# Side-chain changes in a minibinder against a hemerythrin-like protein

The target was a hemerythrin-like domain-containing protein from Alphaproteobacteria.

Target sequence: MKAIDIIRDEHRALAAVLRAMEFTVAGVRAGRFAPDFRLFAMLVDYIVRVPEESHHPKEDEVLFPLVRAACPEVEPILDELEAQHQAGEAHIQELGMALIHWQAVGDPGFARFAAVVGRYLSFEWAHIELEESRLLPLLEARLAPAARAAVDAAFAANADPWRGRDGEFDALFSAIVAATPAPMGLGGPAGRG

Starting binder sequence: DYLELFREFLKLAREDKLDPFEFQKIYFYLVSTITDEDIEKIKEEFDEFDPEEKKFLRILLNI

Co-folded model of the target and the binder:
Amino acid sequence: MKAIDIIRDEHRALAAVLRAMEFTVAGVRAGRFAPDFRLFAMLVDYIVRVPEESHHPKEDEVLFPLVRAACPEVEPILDELEAQHQAGEAHIQELGMALIHWQAVGDPGFARFAAVVGRYLSFEWAHIELEESRLLPLLEARLAPAARAAVDAAFAANADPWRGRDGEFDALFSAIVAATPAPMGLGGPAGRG
Amino acid sequence: DYLELFREFLKLAREDKLDPFEFQKIYFYLVSTITDEDIEKIKEEFDEFDPEEKKFLRILLNI
């Protein structure tokens, strides 16, 4: 299914950003490099906007309604995923405020930011795991051919409305990779005071 | 012009026209899209910013 390939591609991109966030926080904690607040802002911007503006709309508005109708056995999984989408809003708000606070107060703010990142990463990894290990394999195994075609047709019908926004997020992803220190990204060491 | 967008954001924030979630989304969008050319322009015009804008820019842009 082309729709599932799109969802998996978005999970891979988000997972890469989550790894870059984890790597960057760990590097600052260990003193391997100084905080790069522009990089952290790009990481948080991606994490705050991509789920809400790109990824979850494809799921909540198109994929989930169609597969819920066609495959009633996925309903408990979809209920949990939708609840996690709503719960994620509070995590995202806390993450954004923790970064702003760290920038405002300096070094004393790092420990709170790192703790908030840790909680968000645990939440988001569990969310991606539920989709990748439970939902998507079940759809591939159980969704009837007519329902698969209907989902793919619905994704194709929405491709133009999504393309501009997805293109913006692809550019942000590339900027994150360019700015993240090696080996996680392509960036050099932060040598500024 | 990036600077015009940035000043408009600050104006809306001061006028309390952005809820906290809107503020964060726009703030992080502006910071994540700033170019090296924009940073140099801000540095050239730095003295024209008001004291609160200057404090914010020093922290955010490490200048």

All structures and binding effects described here were predicted by computation, and none was measured.

## Round 1: Gln24 to Tyr and Ile39 to Val

Changing the binder's Gln24 to Tyr in helix 2 and Ile39 to Val in helix 3 lowered predicted affinity. Neither this variant nor the starting design could be placed reliably on the target, so contacts offered no explanation. Both changes were dropped.

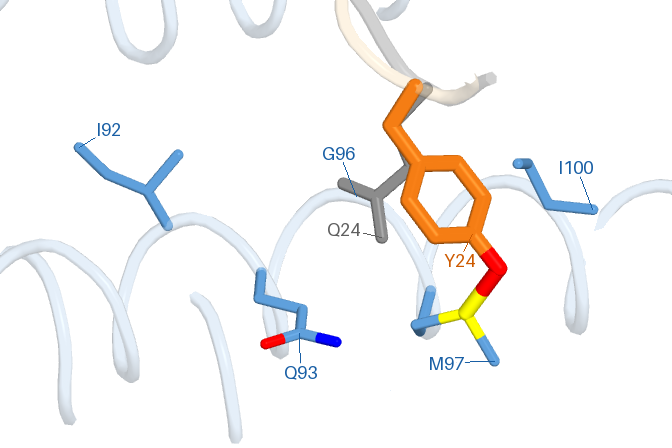
Gln24 to Tyr, with the old side chain in gray, the new one in orange, and target residues Ile92, Gln93, Gly96, Met97 and Ile100 in blue. Only one of the repeated predictions is pictured each time, with dashes for its possible hydrogen bonds; some don't hold up in repeat predictions, and the text doesn't count them.

## Round 2: Asn62 to Gln

Predicted affinity stayed about the same when the binder's loop residue Asn62 was changed to Gln. The longer amide rested against target Phe37, but the uncertain placement of the starting design left nothing to compare this with. Asn62 stayed.

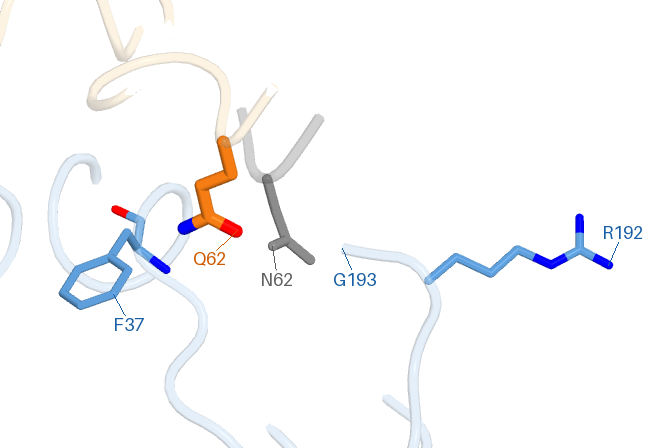
Asn62 to Gln, with target Phe37, Arg192 and Gly193.

## Round 3: Lys25 to Leu

Lys25 to Leu, in the binder's helix 2, gave lower predicted affinity. A positive charge had given way to a hydrophobic group, though without a dependable binding model the cause of the loss was unclear. The starting sequence remained the best design so far.

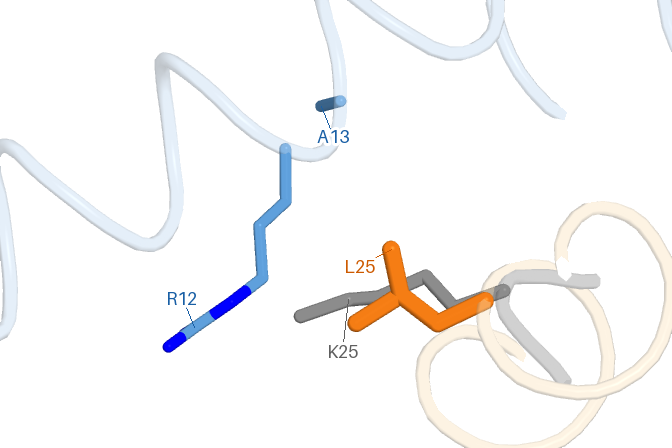
Lys25 to Leu, with the old binder laid onto the new pose, and target Arg12 and Ala13.

## Round 4: Leu60 to Met

In the binder's helix 4, Leu60 to Met raised predicted affinity. The earlier leucine had no reliable placement, and the methionine only grazed target Gln103. An unbranched, flexible chain may have helped the helix settle, but so light a contact did not explain the gain. Met60 was carried forward.

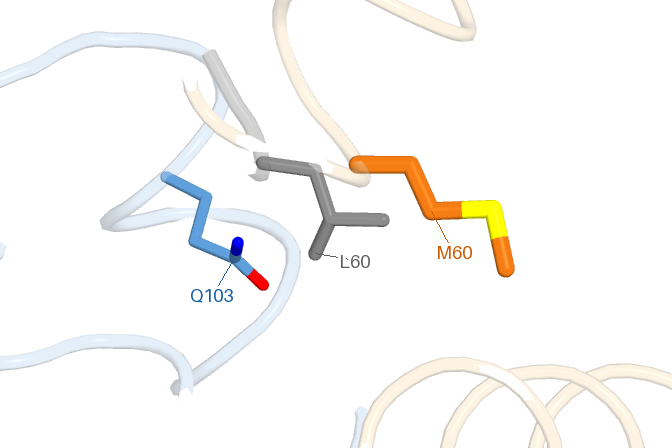
Leu60 to Met, with target Gln103.

## Round 5: Pro20 to Glu

Pro20 to Glu, in helix 2, left predicted affinity about level with the Met60 design. Proline had only brushed target Gln93, whereas glutamate hydrogen-bonded to it and lay against both Gln93 and Met97. The cost of drawing a charged group out of water may have offset the new bond. The change was not kept.

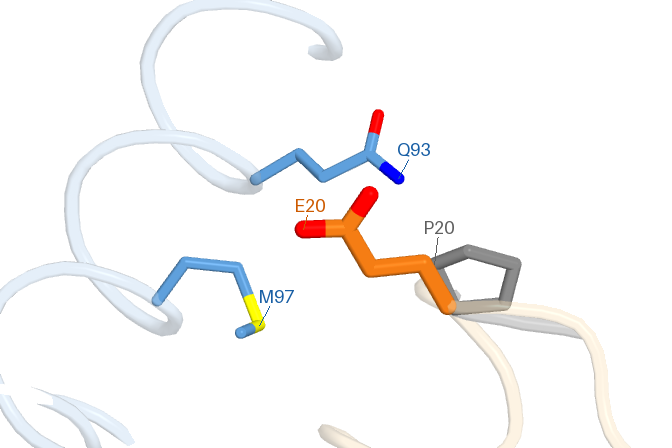
Pro20 to Glu, with target Gln93 and Met97.

## Round 6: Ile59 to Met

Changing Ile59 to Met in helix 4 made little difference to predicted affinity. Both residues sat against target Gln103 and Ala104, with a backbone hydrogen bond to Gln103. Such a bond does not require a particular side chain, which probably helped make the swap neutral. Ile59 was retained.

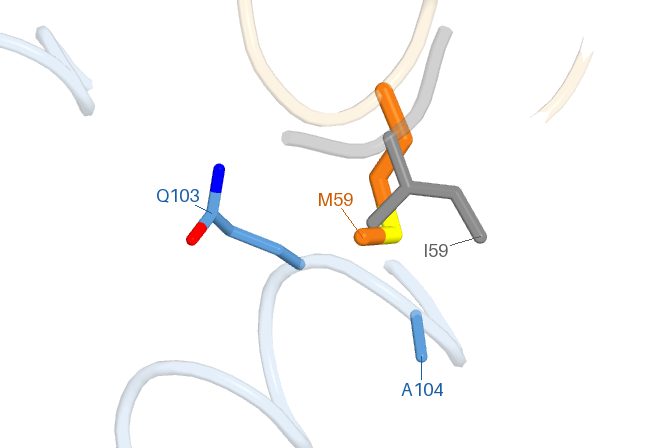
Ile59 to Met, with target Gln103 and Ala104.

## Round 7: Gln24 to Met

With Gln24 changed to Met in helix 2, predicted affinity was far higher. Glutamine had contacted target Gln93, Gly96 and Met97 and hydrogen-bonded to the Gln93 backbone. Methionine gave up that bond and the Met97 contact but reached target Val48 and Ile92, while binder Phe21 also met Ile92.

This largely nonpolar patch apparently suited a flexible hydrophobic chain better than an amide. The bulkier tyrosine of round 1 was no clean comparison, since it came with a second change on an earlier design. Met24 joined Met60 in the best design so far.

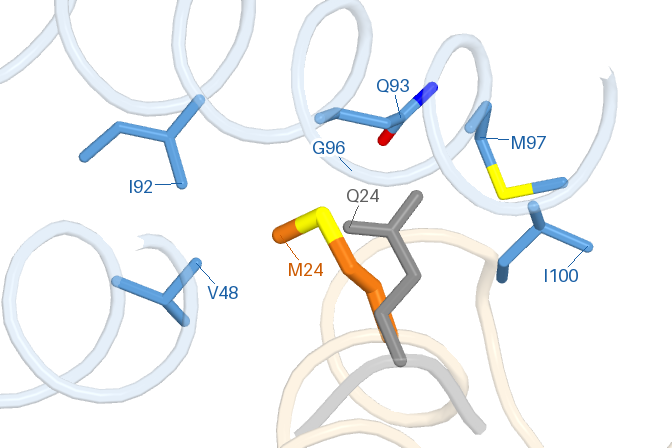
Gln24 to Met, with target Val48, Ile92, Gln93, Gly96, Met97 and Ile100.

## Round 8: Pro20 to Ala and Phe28 to Ile

Two changes in helix 2, Pro20 to Ala and Phe28 to Ile, together produced a large rise in predicted affinity. Alanine, like proline, only skimmed the target. Isoleucine kept phenylalanine's contacts with target Ala41, Val44, Asp45, Leu99 and Ile100, losing only Gly96. Elsewhere, binder Met24 gained target Met97 and Ile100, and binder Ser32 gained target Ala41.

The smaller residue at position 28 may have let the helix sit closer, and alanine generally favors helices, but neither change was tested alone. Both were carried forward.

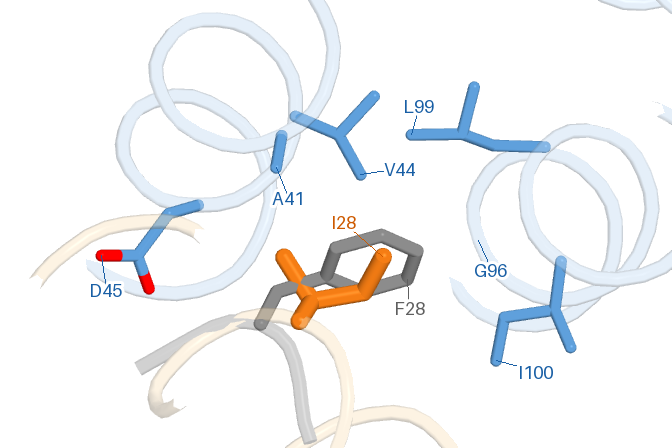
Phe28 to Ile, with target Ala41, Val44, Asp45, Gly96, Leu99 and Ile100.

## Round 9: Ile28 to Tyr and Val31 to Trp

Ile28 to Tyr with Val31 to Trp, both in helix 2, made predicted affinity far lower. Tyrosine retained isoleucine's partners and added hydrogen bonds to the target backbone at Gly96 and Ile100. Tryptophan touched target Phe37 as well as valine's partner, Ala41.

Although binder Phe21 gained target Glu52, binder Phe23 lost Ile100 and binder Ser32 lost Ala41. One or both rings may have wedged the helix away from its earlier fit. The pair was discarded.

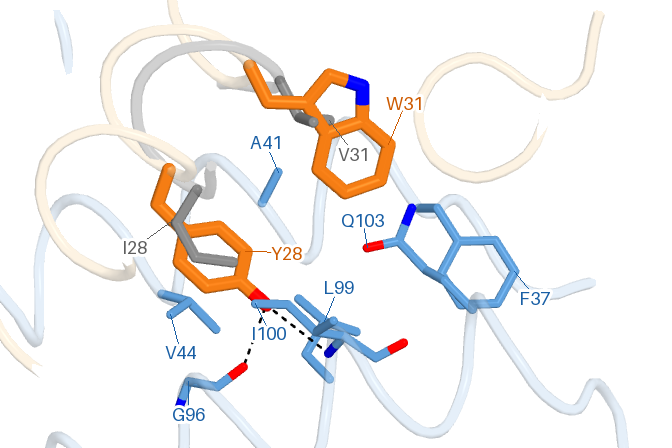
Ile28 to Tyr and Val31 to Trp, with target residues including Phe37, Ala41, Gly96 and Ile100.

## Round 10: Ala20 to Lys and Ile28 to Trp

Combining Ala20 to Lys with Ile28 to Trp reduced predicted affinity. Lysine leaned on target Gln93 more fully than alanine had. Tryptophan reached target Gln103 and hydrogen-bonded to the Gly96 backbone, but left Asp45.

Binder Phe21 added a backbone hydrogen bond to target Gln93, and binder Lys25 met target Arg49, yet binder Met24 lost Ile100. Excess bulk at position 28 was again a plausible cause, though the lysine could have contributed. Neither change was kept.

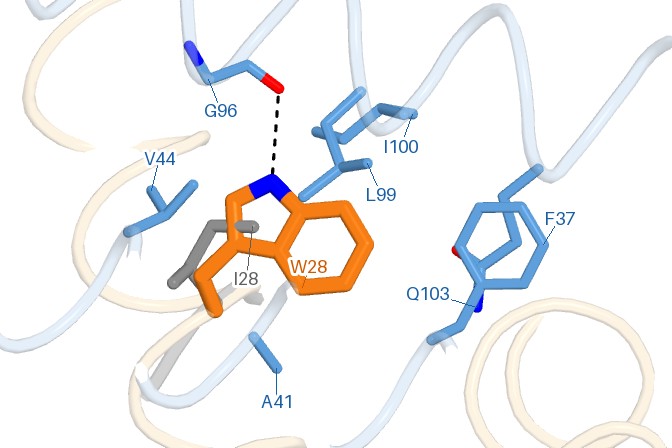
Ile28 to Trp, with target residues including Ala41, Val44, Gly96, Leu99, Ile100 and Gln103.

## Round 11: Tyr29 to Lys

After Tyr29 was changed to Lys in helix 2, predicted affinity was essentially unchanged. Both side chains lay against target Arg49, but lysine brought a like charge close to it. New contacts from binder Val31, Ile34 and Ile39 to target Arg38 may have balanced the repulsion. Tyr29 stayed.

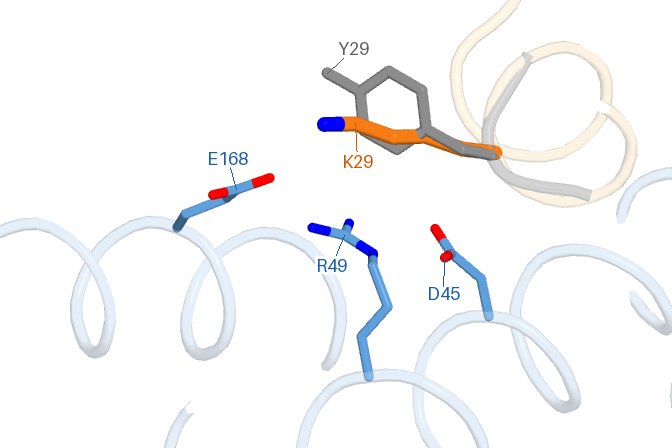
Tyr29 to Lys, with target Asp45, Arg49 and Glu168.

## Round 12: Ser32 to Leu and Met60 to Tyr

Ser32 to Leu in helix 2 and Met60 to Tyr in helix 4 brought a steep fall in predicted affinity. Leucine could not replace serine's hydrogen bond to target Asp45, although it gained a backbone bond to Arg38. Tyrosine kept methionine's backbone bond to target Gln103 and added packing against Ile100, Gln103 and Ala104.

Binder Ala20 and Phe23 gained some contact, but binder Met24 lost target Met97, and binder Ile28 lost Ala41 and Leu99. Either larger side chain could have disturbed this central packing, and both were dropped.

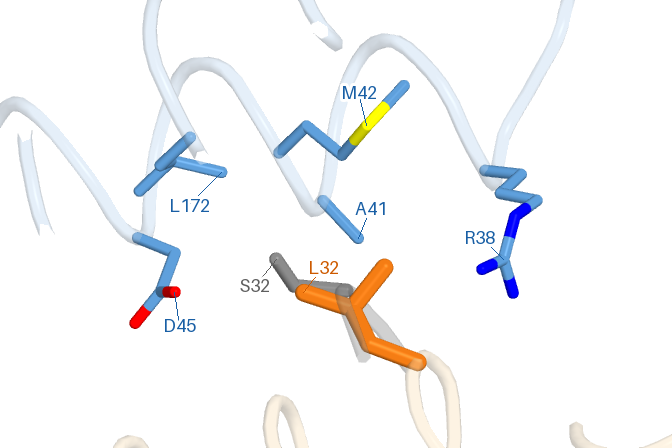
Ser32 to Leu, with target Arg38, Ala41, Met42, Asp45 and Leu172.

## Round 13: Phe23 to Leu and Ile28 to Val

Phe23 to Leu together with Ile28 to Val, in helix 2, resulted in lower predicted affinity. Leucine lost phenylalanine's hold on target Ile100 and found no lasting partner. Valine still touched target Ala41, Val44 and Asp45 but fell short of Leu99 and Ile100. A new contact between binder Ile34 and target Arg38 apparently did not make up for the thinner hydrophobic packing. The two effects could not be separated, and neither change was kept.

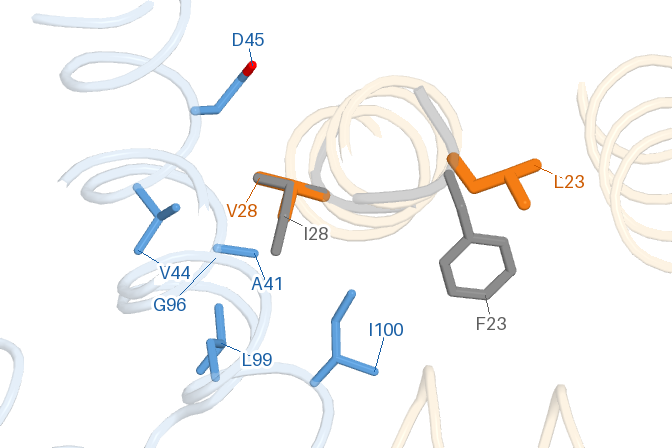
Ile28 to Val and Phe23 to Leu, with target Ala41, Val44, Asp45, Gly96, Leu99 and Ile100.

## Round 14: Glu8 to Lys

Glu8 to Lys, a charge reversal in helix 1, hardly moved predicted affinity. Neither side chain made lasting contact with the target, which likely explained the indifference. Glu8 remained.

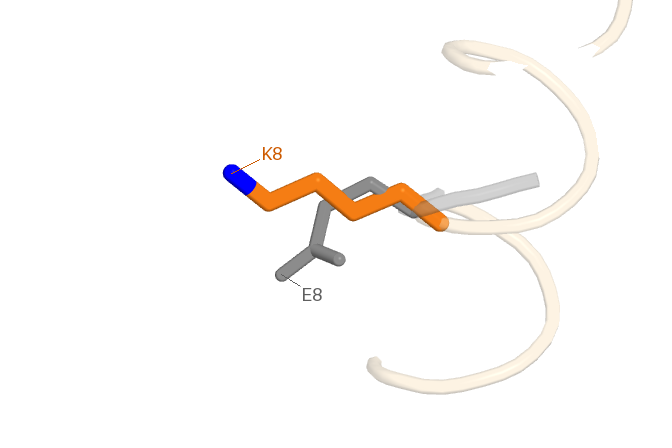
Glu8 to Lys, with no target residue near enough to be drawn.

## Round 15: Phe21 to Lys and Tyr29 to Arg

With Phe21 to Lys and Tyr29 to Arg in helix 2, predicted affinity was similar to that of the best design so far. Position 21 traded packing against target Glu89, Ile92 and Gln93 for a salt bridge to Glu52. Arginine kept tyrosine's contact with target Arg49 while placing a like charge beside it, and binder Ile34 gained target Arg38. Gains and losses may have cancelled, and the pair was not adopted.

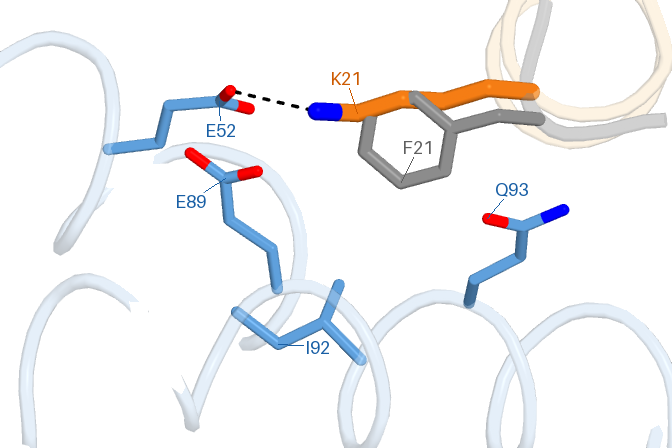
Phe21 to Lys, with target Glu52, Glu89, Ile92 and Gln93.

## The resulting design

The best design overall came from round 8 and carried Pro20 to Ala, Gln24 to Met, Phe28 to Ile and Leu60 to Met. Its predicted affinity was far higher than that of the starting binder, and its interface was modelled with confidence.

Final binder sequence: DYLELFREFLKLAREDKLDAFEFMKIYIYLVSTITDEDIEKIKEEFDEFDPEEKKFLRIMLNI

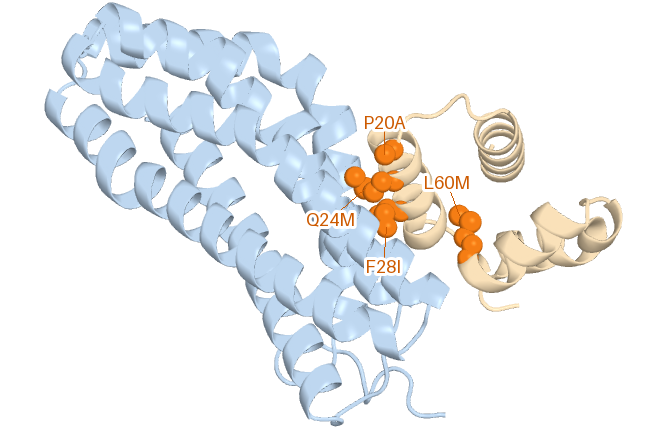
The whole final complex, with the target in pale blue, the binder in pale orange, and side chains that differ from the start as orange spheres.

## What this target wants from a binder

The predictions favored medium-sized hydrophobic side chains at the center of binder helix 2. Met24, the largest gain from a single change, covered target Val48, Gly96, Met97 and Ile100. Ile28 fitted among target Ala41, Val44, Asp45, Leu99 and Ile100. Beside them, the binder's aromatic Phe23 and Tyr27 lay on target Ile100, and its small Val31 on Ala41.

Polar contacts surrounded this center in the model. Binder Ser32 hydrogen-bonded to target Asp45, while binder Lys25 formed salt bridges with Glu52 and Glu53, and binder Asp36 with Arg38. Target Gln103 hydrogen-bonded to binder Tyr27 and to the backbones of Ile59 and Met60, where methionine was preferred over leucine. Binder positions 8, 20, 21, 29 and 59 each tolerated at least one substitution.

The predictions disfavored replacing Lys25 with leucine. They also disfavored designs with an aromatic ring at position 28, shorter side chains at 23 and 28, or added bulk at 31, 32 and 60, although that evidence came from paired changes. Extra hydrogen bonds alone did not ensure higher predicted affinity, and the favored design kept its hydrophobic center closely packed.